Q: Which residue stands out at the site on this target, a LysM peptidoglycan-binding domain-containing protein from Actinomycetes?

A: A tryptophan in the middle of a helical stretch, just before a proline, offering a broad aromatic surface.

Q: The target sequence is: MATPRASDDEGVVVMPGDTLWSIAASRSGPFASDLDIALEWPKWYAANKTTIGEDPAVLHPGQVLKPPPRT

The starting binder, a 122-residue nanobody, is: QVQLQESGGGLVQPGGSLRLSCAASGFTSNVLVESWVRQAPGEGREWVSAISLFDGKTYYADSVKGRFTIARDNVKNTLYLLMDSLKSDDTAVYYCARLELIPEEGEVEIIWGQGTQVTVSS

In silico complex, binder last:
């Protein structure tokens, strides 16, 4: 890696207890519904499948996840 | 490539019920989420419900919670939307949609059905 952060949102470092759900929720704004988050976390998984592997439920603290394209 | 075909729409009185079906012709190995989306005349599309295929959890827009149920038959590869206590503002074209993983691109692709009309009118 790892270029030092040019901005604090270029990647998300997985913290203990994080899930793709919680990470997507934290990046979806304060008014996001559960349905909004249910549609967002797959984009996080797709963007980070190489790092995460075959089970989207398994994250390890210290992994660095890139945000999906906003479009 | 998967093709999606909705059916089960029609005219129903307020308070009535309908069951929508979405038949898929492909495998589900790359499918992350299946969902229902509706579009009323002159309005944008509204996401109504979703089901996560890896754990079976279901999600609903606030406007339909307690009235609509999303369900999936894995054997028939068919998605359902059970609609109860229908109201006039549920009138819309209903589309099913799949969020599929594109592994080589690291992206999600949305595959849309053709839509089925639901009309709630007394």

How do they meet?

A: Every structure and outcome here is a computed prediction, not a measurement. Numbering runs sequentially along each chain, with no antibody scheme.

That tryptophan is target Trp41, and binder Phe54 in the CDR2 loop rests against it and Pro56. Binder Tyr59 covers target Trp21, Asp34, Leu35 and Ala38, while framework Trp47 meets target Leu35 and Leu39. CDR1 contributes Leu32, and CDR3 contributes Leu99, Leu101, Gly106 and Val108. Each round changes the reference, meaning the best binder so far.

Q: Do leucine 32 to phenylalanine, tyrosine 59 to tryptophan, glycine 106 to tyrosine and glutamate 107 to valine together make the binder less effective?

A: Yes, it is predicted to be less effective. In the reference, Leu32 and Tyr59 nestle against the target, Gly106 makes a backbone hydrogen bond with target Ala47, and Glu107 grazes target Ala46. The variant cannot be placed reliably. Added bulk may be responsible, but no single change can be blamed.

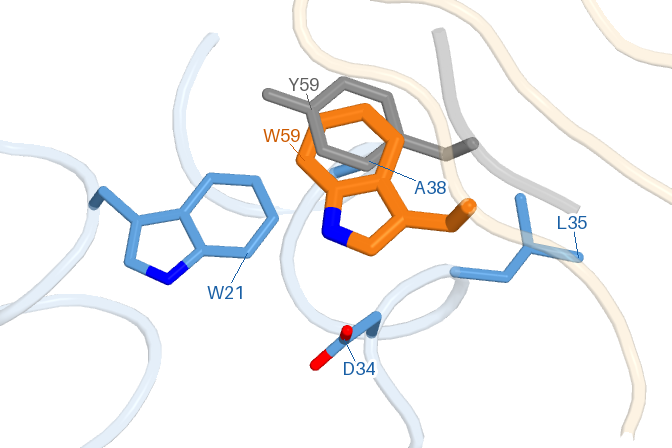
Tyrosine 59 to tryptophan, with the old side chain gray, the new one orange, and target Trp21, Asp34, Leu35 and Ala38 blue. In every panel, a dashed line is a polar contact in that particular model; only those that persist from model to model count as bonds in the text.

Q: What's the verdict on valine 108 to glutamine?

A: Unfavorable: weaker predicted binding. This CDR3 valine sits against target Pro42 and Lys43, and with glutamine the pose becomes uncertain. A longer, polar side chain probably suits the proline ring and lysine's carbon chain less well.

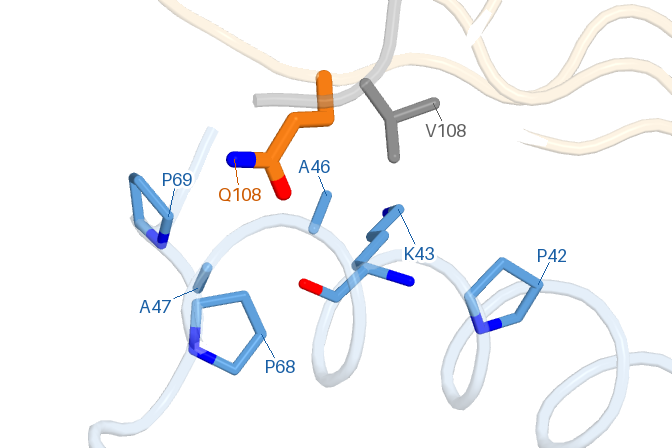
Valine 108 to glutamine, near target Pro42, Lys43, Ala46 and Ala47.

Q: Is valine 108 to aspartate better, worse or the same as the reference?

A: Worse, as modelled, with no dependable pose. Target Lys43 might seem to invite a negative charge, but valine's nonpolar contact appears more useful, and stripping water from aspartate is costly.

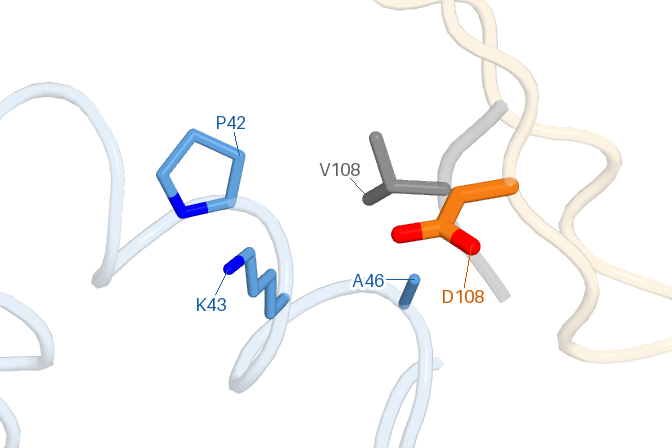
Valine 108 to aspartate, laid onto the earlier pose beside target Pro42, Lys43 and Ala46.

Q: Is threonine 58 to arginine worth synthesizing for tighter binding?

A: No, it is expected to bind worse. Thr58 in CDR2 has no consistent contact with the target, and the variant has no clear placement, so the contacts do not explain this result.

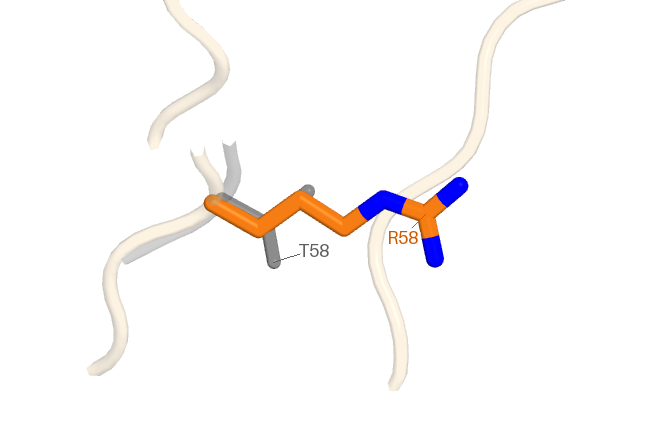
Threonine 58 to arginine, laid onto the earlier pose, with no target residue close enough to draw.

Q: Is binding worse or better with leucine 32 to tryptophan?

A: Worse, by prediction. The leucine lies against target Pro42 and Tyr45, whereas the variant finds no convincing fit. Tryptophan's double ring may be too large for that space.

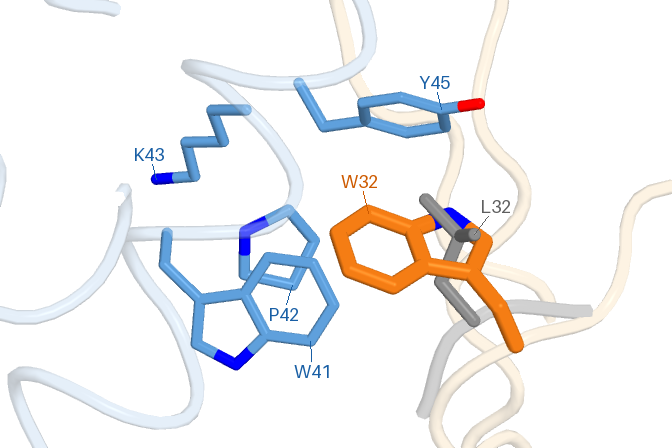
Leucine 32 to tryptophan, laid onto the earlier pose near target Trp41, Pro42 and Tyr45.

Q: Does serine 52 to glutamine make the binder less effective?

A: No, it is predicted to be far more effective. This CDR2 serine only brushes target Trp41, while glutamine lies against it and forms a hydrogen bond. Its extra length plausibly brings a polar group within reach. Binder Val33 also gains contact with target Trp41, and binder Leu99 with target Pro42. This becomes the reference.

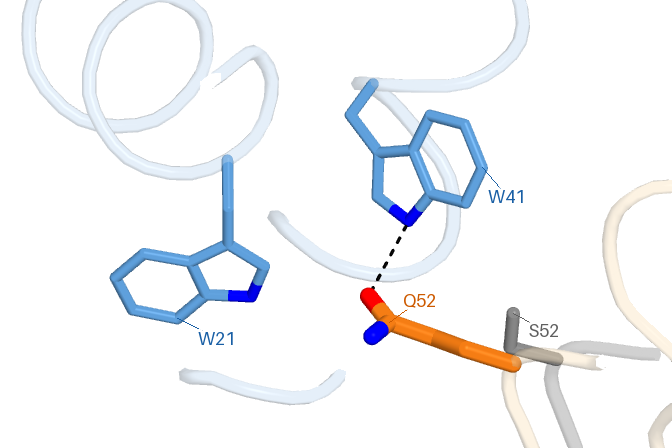
Serine 52 to glutamine, beside target Trp21 and Trp41.

Q: What's the verdict on leucine 32 to lysine, valine 33 to methionine, leucine 101 to methionine and glycine 106 to phenylalanine?

A: Unfavorable: much weaker computed binding. All four original residues engage the target, including Val33 on target Trp41 and Leu101 on target Ala46 and Lys49. No trustworthy pose remains. A charge in Leu32's nonpolar setting could hurt, but the effects cannot be separated.

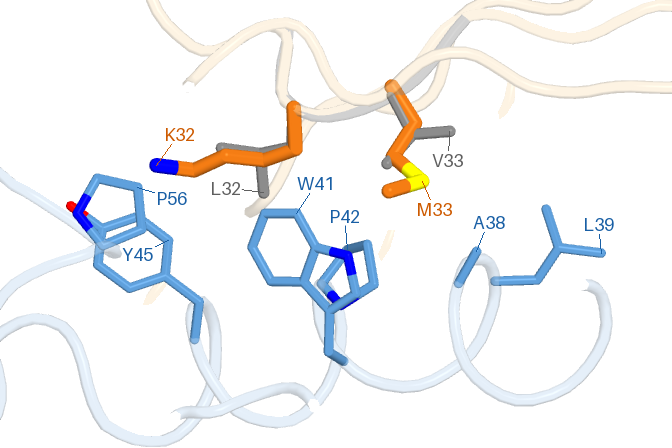
Valine 33 to methionine and leucine 32 to lysine, laid onto the earlier pose near target Trp41, Pro42 and Tyr45.

Q: How does glutamine 52 to alanine compare with the reference?

A: It is predicted to be worse. Alanine hardly reaches target Trp41 and its side chain cannot hydrogen bond. Binder Val33 loses its contact there too, supporting the idea that glutamine steadies this patch.

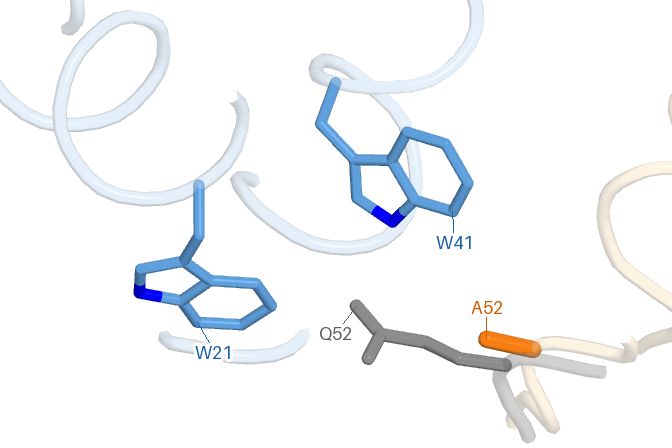
Glutamine 52 to alanine, beside target Trp21 and Trp41.

Q: Is glycine 106 to phenylalanine worth making on its own?

A: Probably not; modelled binding looks unchanged. The backbone bond to target Ala47 gives way to contact with target Thr50. Binder Leu32 and Leu101 pick up target Trp41 and Tyr45 respectively, while binder Phe54 leaves target Pro56. Gains and losses may cancel, and the reference keeps glycine.

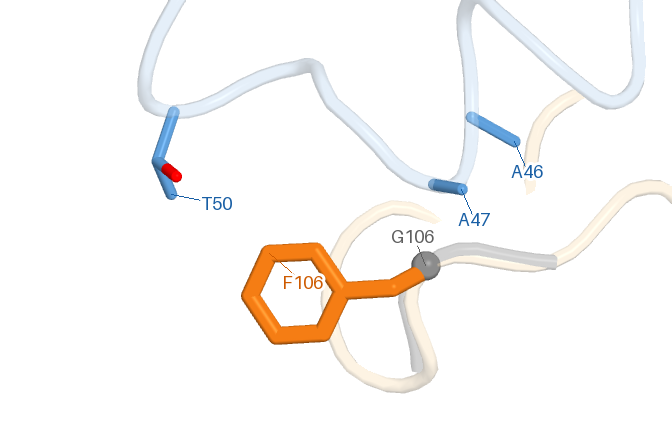
Glycine 106 to phenylalanine, near target Ala46, Ala47 and Thr50.

Q: Is binding worse or better with leucine 32 to valine?

A: Worse, as computed. Valine still touches target Pro42 and Tyr45, and binder Leu101 gains that tyrosine, but binder Leu99 loses the proline. The shorter side chain may shift how its neighbors settle.

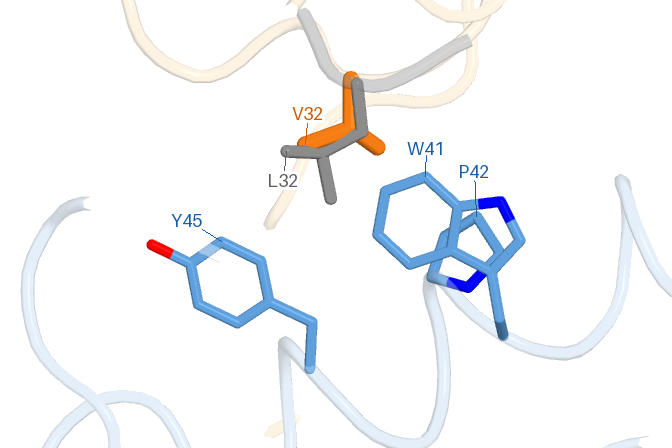
Leucine 32 to valine, near target Trp41, Pro42 and Tyr45.

Q: Does glycine 106 to methionine make the binder less effective?

A: No, it is predicted to be about equally effective, so the reference stands. Methionine leans on target Ala47 in place of the backbone hydrogen bond, apparently an even trade.

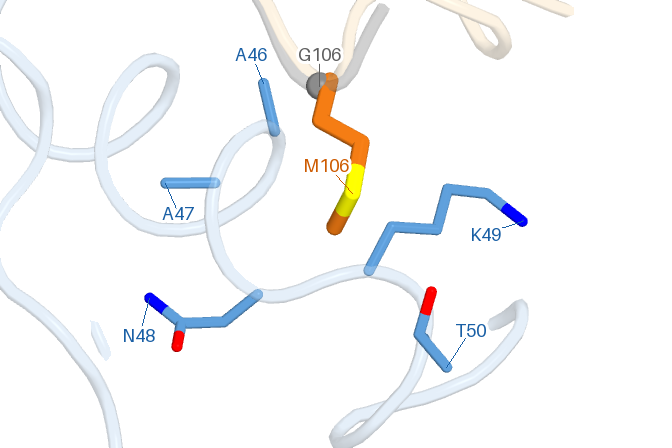
Glycine 106 to methionine, near target Ala46, Ala47 and Thr50.

Q: What's the verdict on proline 103 to glutamate?

A: Favorable: stronger predicted binding. This CDR3 proline has no lasting target contact, whereas glutamate lies along target Lys49 and forms a salt bridge with it. That attraction seems to outweigh repulsion from nearby target Glu54. Glu103 joins Gln52 in the reference.

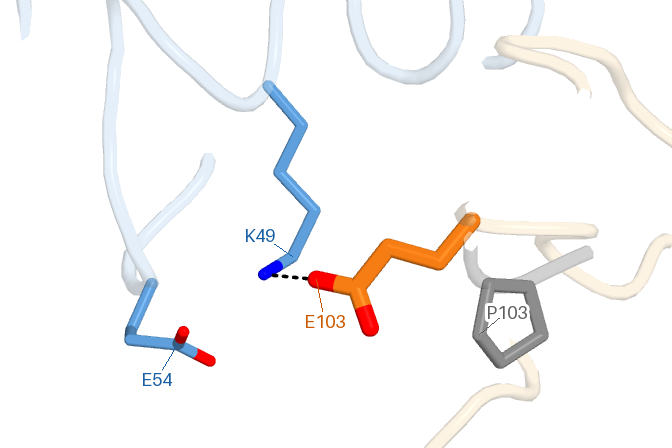
Proline 103 to glutamate, beside target Lys49 and Glu54.

Q: Is the combination of phenylalanine 54 to leucine, leucine 99 to lysine, glutamate 107 to serine and valine 108 to isoleucine better, worse or the same?

A: Far worse in the prediction, with no reliable placement. In the reference, Phe54 covers target Trp41, Pro56 and Ala57, and Leu99 meets target Leu39 and Pro42. Losing a ring or burying a charge could each hurt, though neither is tested alone.

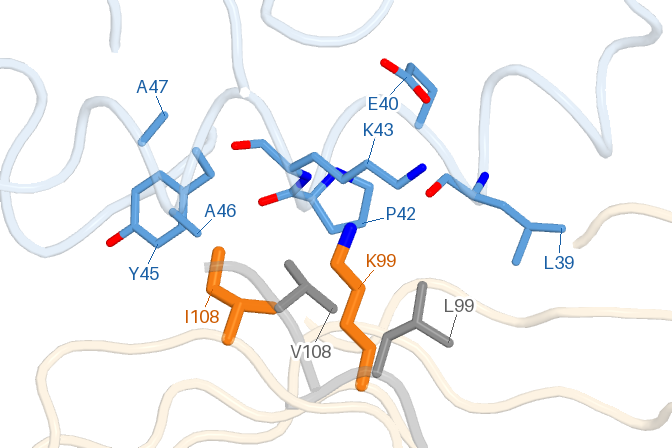
Leucine 99 to lysine and valine 108 to isoleucine, laid onto the earlier pose near target Leu39, Pro42 and Lys43.

Q: Is glutamine 52 to methionine worth synthesizing?

A: No, it is expected to bind worse. Methionine touches target Ala38 and Trp41 but lacks the hydrogen bond. Binder Val33 shifts from target Trp41 to Pro42, and Glu107 gains target Pro69, while binder Phe54 and Leu99 lose target Ala57 and Leu39 respectively. Length alone seems insufficient here.

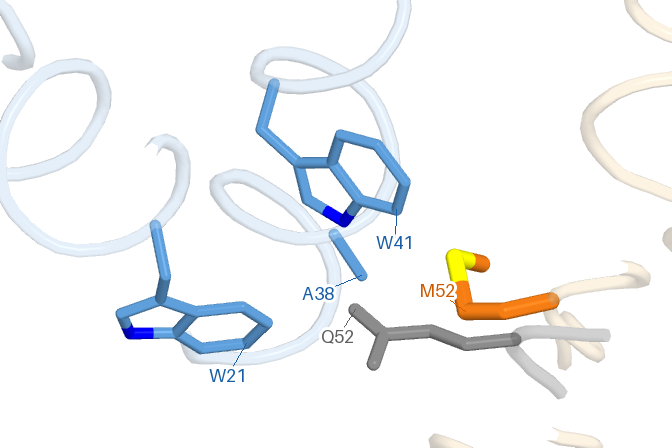
Glutamine 52 to methionine, beside target Trp21, Ala38 and Trp41.

Q: Is binding worse or better with leucine 32 to phenylalanine alone?

A: Far worse, as modelled. Leucine's fit against target Pro42 and Tyr45 gives way to an uncertain pose. As with tryptophan, a rigid ring probably crowds this spot.

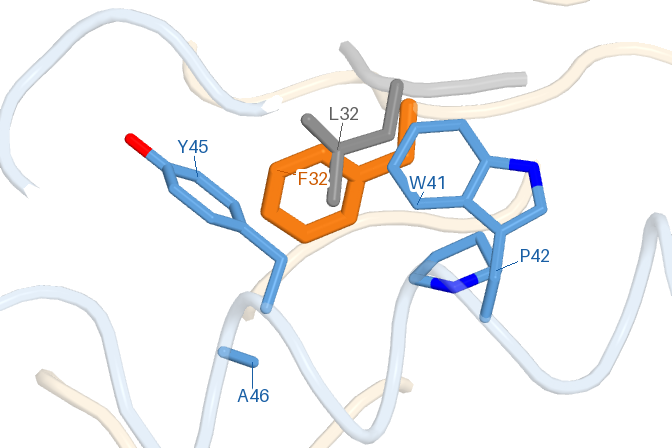
Leucine 32 to phenylalanine, near target Trp41, Pro42, Tyr45 and Ala46.

Q: Do leucine 99 to isoleucine, isoleucine 102 to valine, glutamate 105 to leucine and glycine 106 to lysine make the binder less effective?

A: No, it is predicted to be more effective, and all four CDR3 changes enter the reference. Ile99 keeps the contacts with target Leu39 and Pro42. Positions 102 and 105 have no regular target contact before or after. Lys106 gives up the backbone bond and only skims target Ala46, Ala47 and Thr50. These contacts do not explain the gain, and no one change earns the credit.

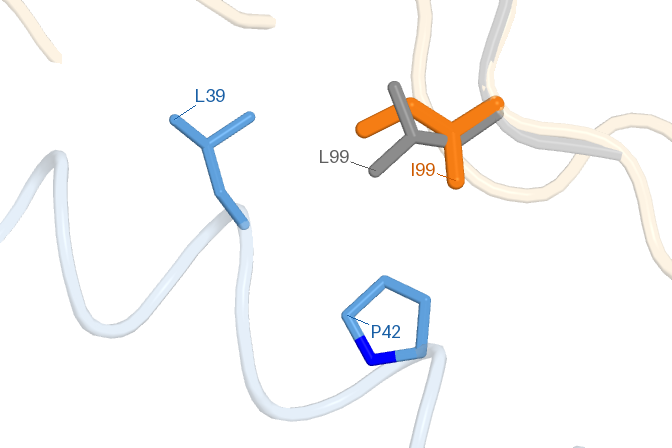
Leucine 99 to isoleucine, beside target Leu39 and Pro42.

Q: What's the verdict on glutamate 103 to tryptophan?

A: Unfavorable: much weaker computed binding. Tryptophan still lies against target Lys49, but the salt bridge is gone. Removing the like charge near target Glu54 does not compensate, suggesting that charge pairing matters more than contact alone.

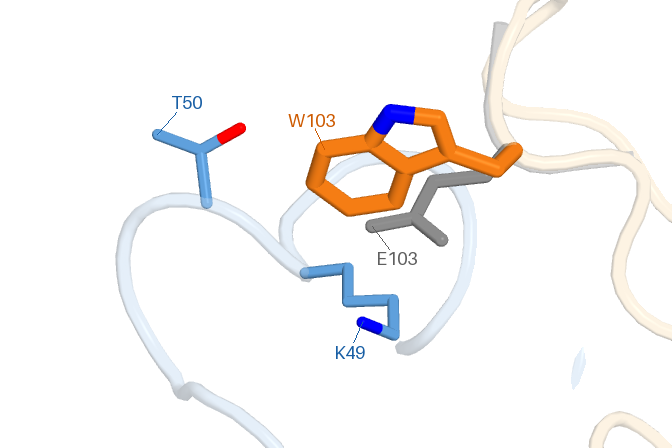
Glutamate 103 to tryptophan, beside target Lys49 and Thr50.

Q: Is leucine 32 to isoleucine better, worse or the same?

A: Worse, by prediction. Isoleucine keeps target Pro42 and Tyr45 and adds Trp41, yet binder Val33 loses that tryptophan and binder Ile99 loses the proline. Branching next to the backbone, which valine shares, may disturb the surrounding fit.

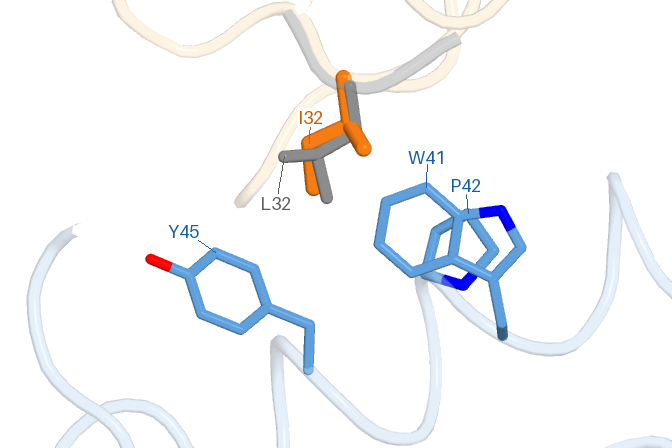
Leucine 32 to isoleucine, near target Trp41, Pro42 and Tyr45.

Q: Is a variant with phenylalanine 54 to methionine, isoleucine 99 to leucine, glutamate 103 to methionine and valine 108 to asparagine worth making?

A: No, it is expected to bind far worse, and its position on the target is unresolved. It removes the ring beside target Trp41, the charge paired with target Lys49 and the nonpolar side chain against target Pro42 and Lys43. The latter two echo earlier setbacks, but each change's share is unknown.

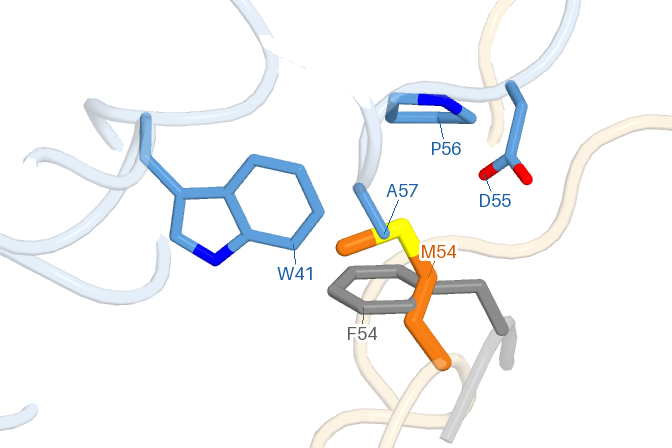
Phenylalanine 54 to methionine, near target Trp41, Pro56 and Ala57.

Q: Which design is best overall?

A: The reference carrying Gln52, Ile99, Val102, Glu103, Leu105 and Lys106. It is predicted to bind far better than the start, with moderate confidence in its interface.

Its sequence is: QVQLQESGGGLVQPGGSLRLSCAASGFTSNVLVESWVRQAPGEGREWVSAIQLFDGKTYYADSVKGRFTIARDNVKNTLYLLMDSLKSDDTAVYYCARIELVEELKEVEIIWGQGTQVTVSS

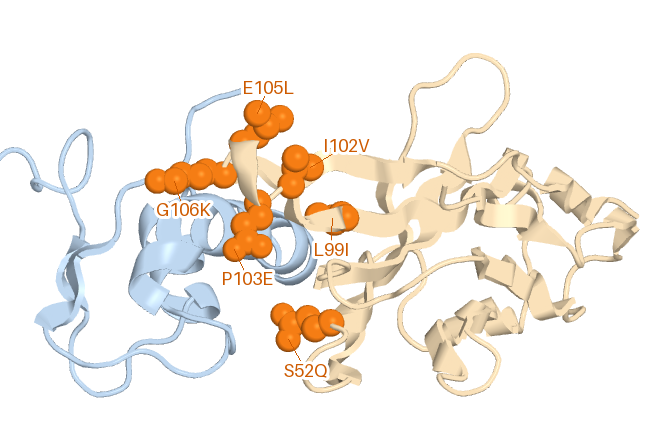
The whole final complex, with the target pale blue, the binder pale orange and side chains that differ from the start as orange spheres.

Q: What does this target want from a binder?

A: The predictions favor a closely fitted nonpolar surface with two polar anchors: glutamine at binder position 52, hydrogen bonding to target Trp41, and glutamate at 103, pairing with target Lys49.

Around target Pro42, they favor leucine at binder position 32, valine at 108, and leucine or isoleucine at 99. Binder Val33 and Leu101 and the aromatic Trp47, Phe54 and Tyr59 complete the interface, though none is varied alone. Position 106 tolerates quite different side chains.

They argue against rings or branching next to the backbone at 32, polar or acidic replacements at 108, and trading either polar anchor for nonpolar contact alone.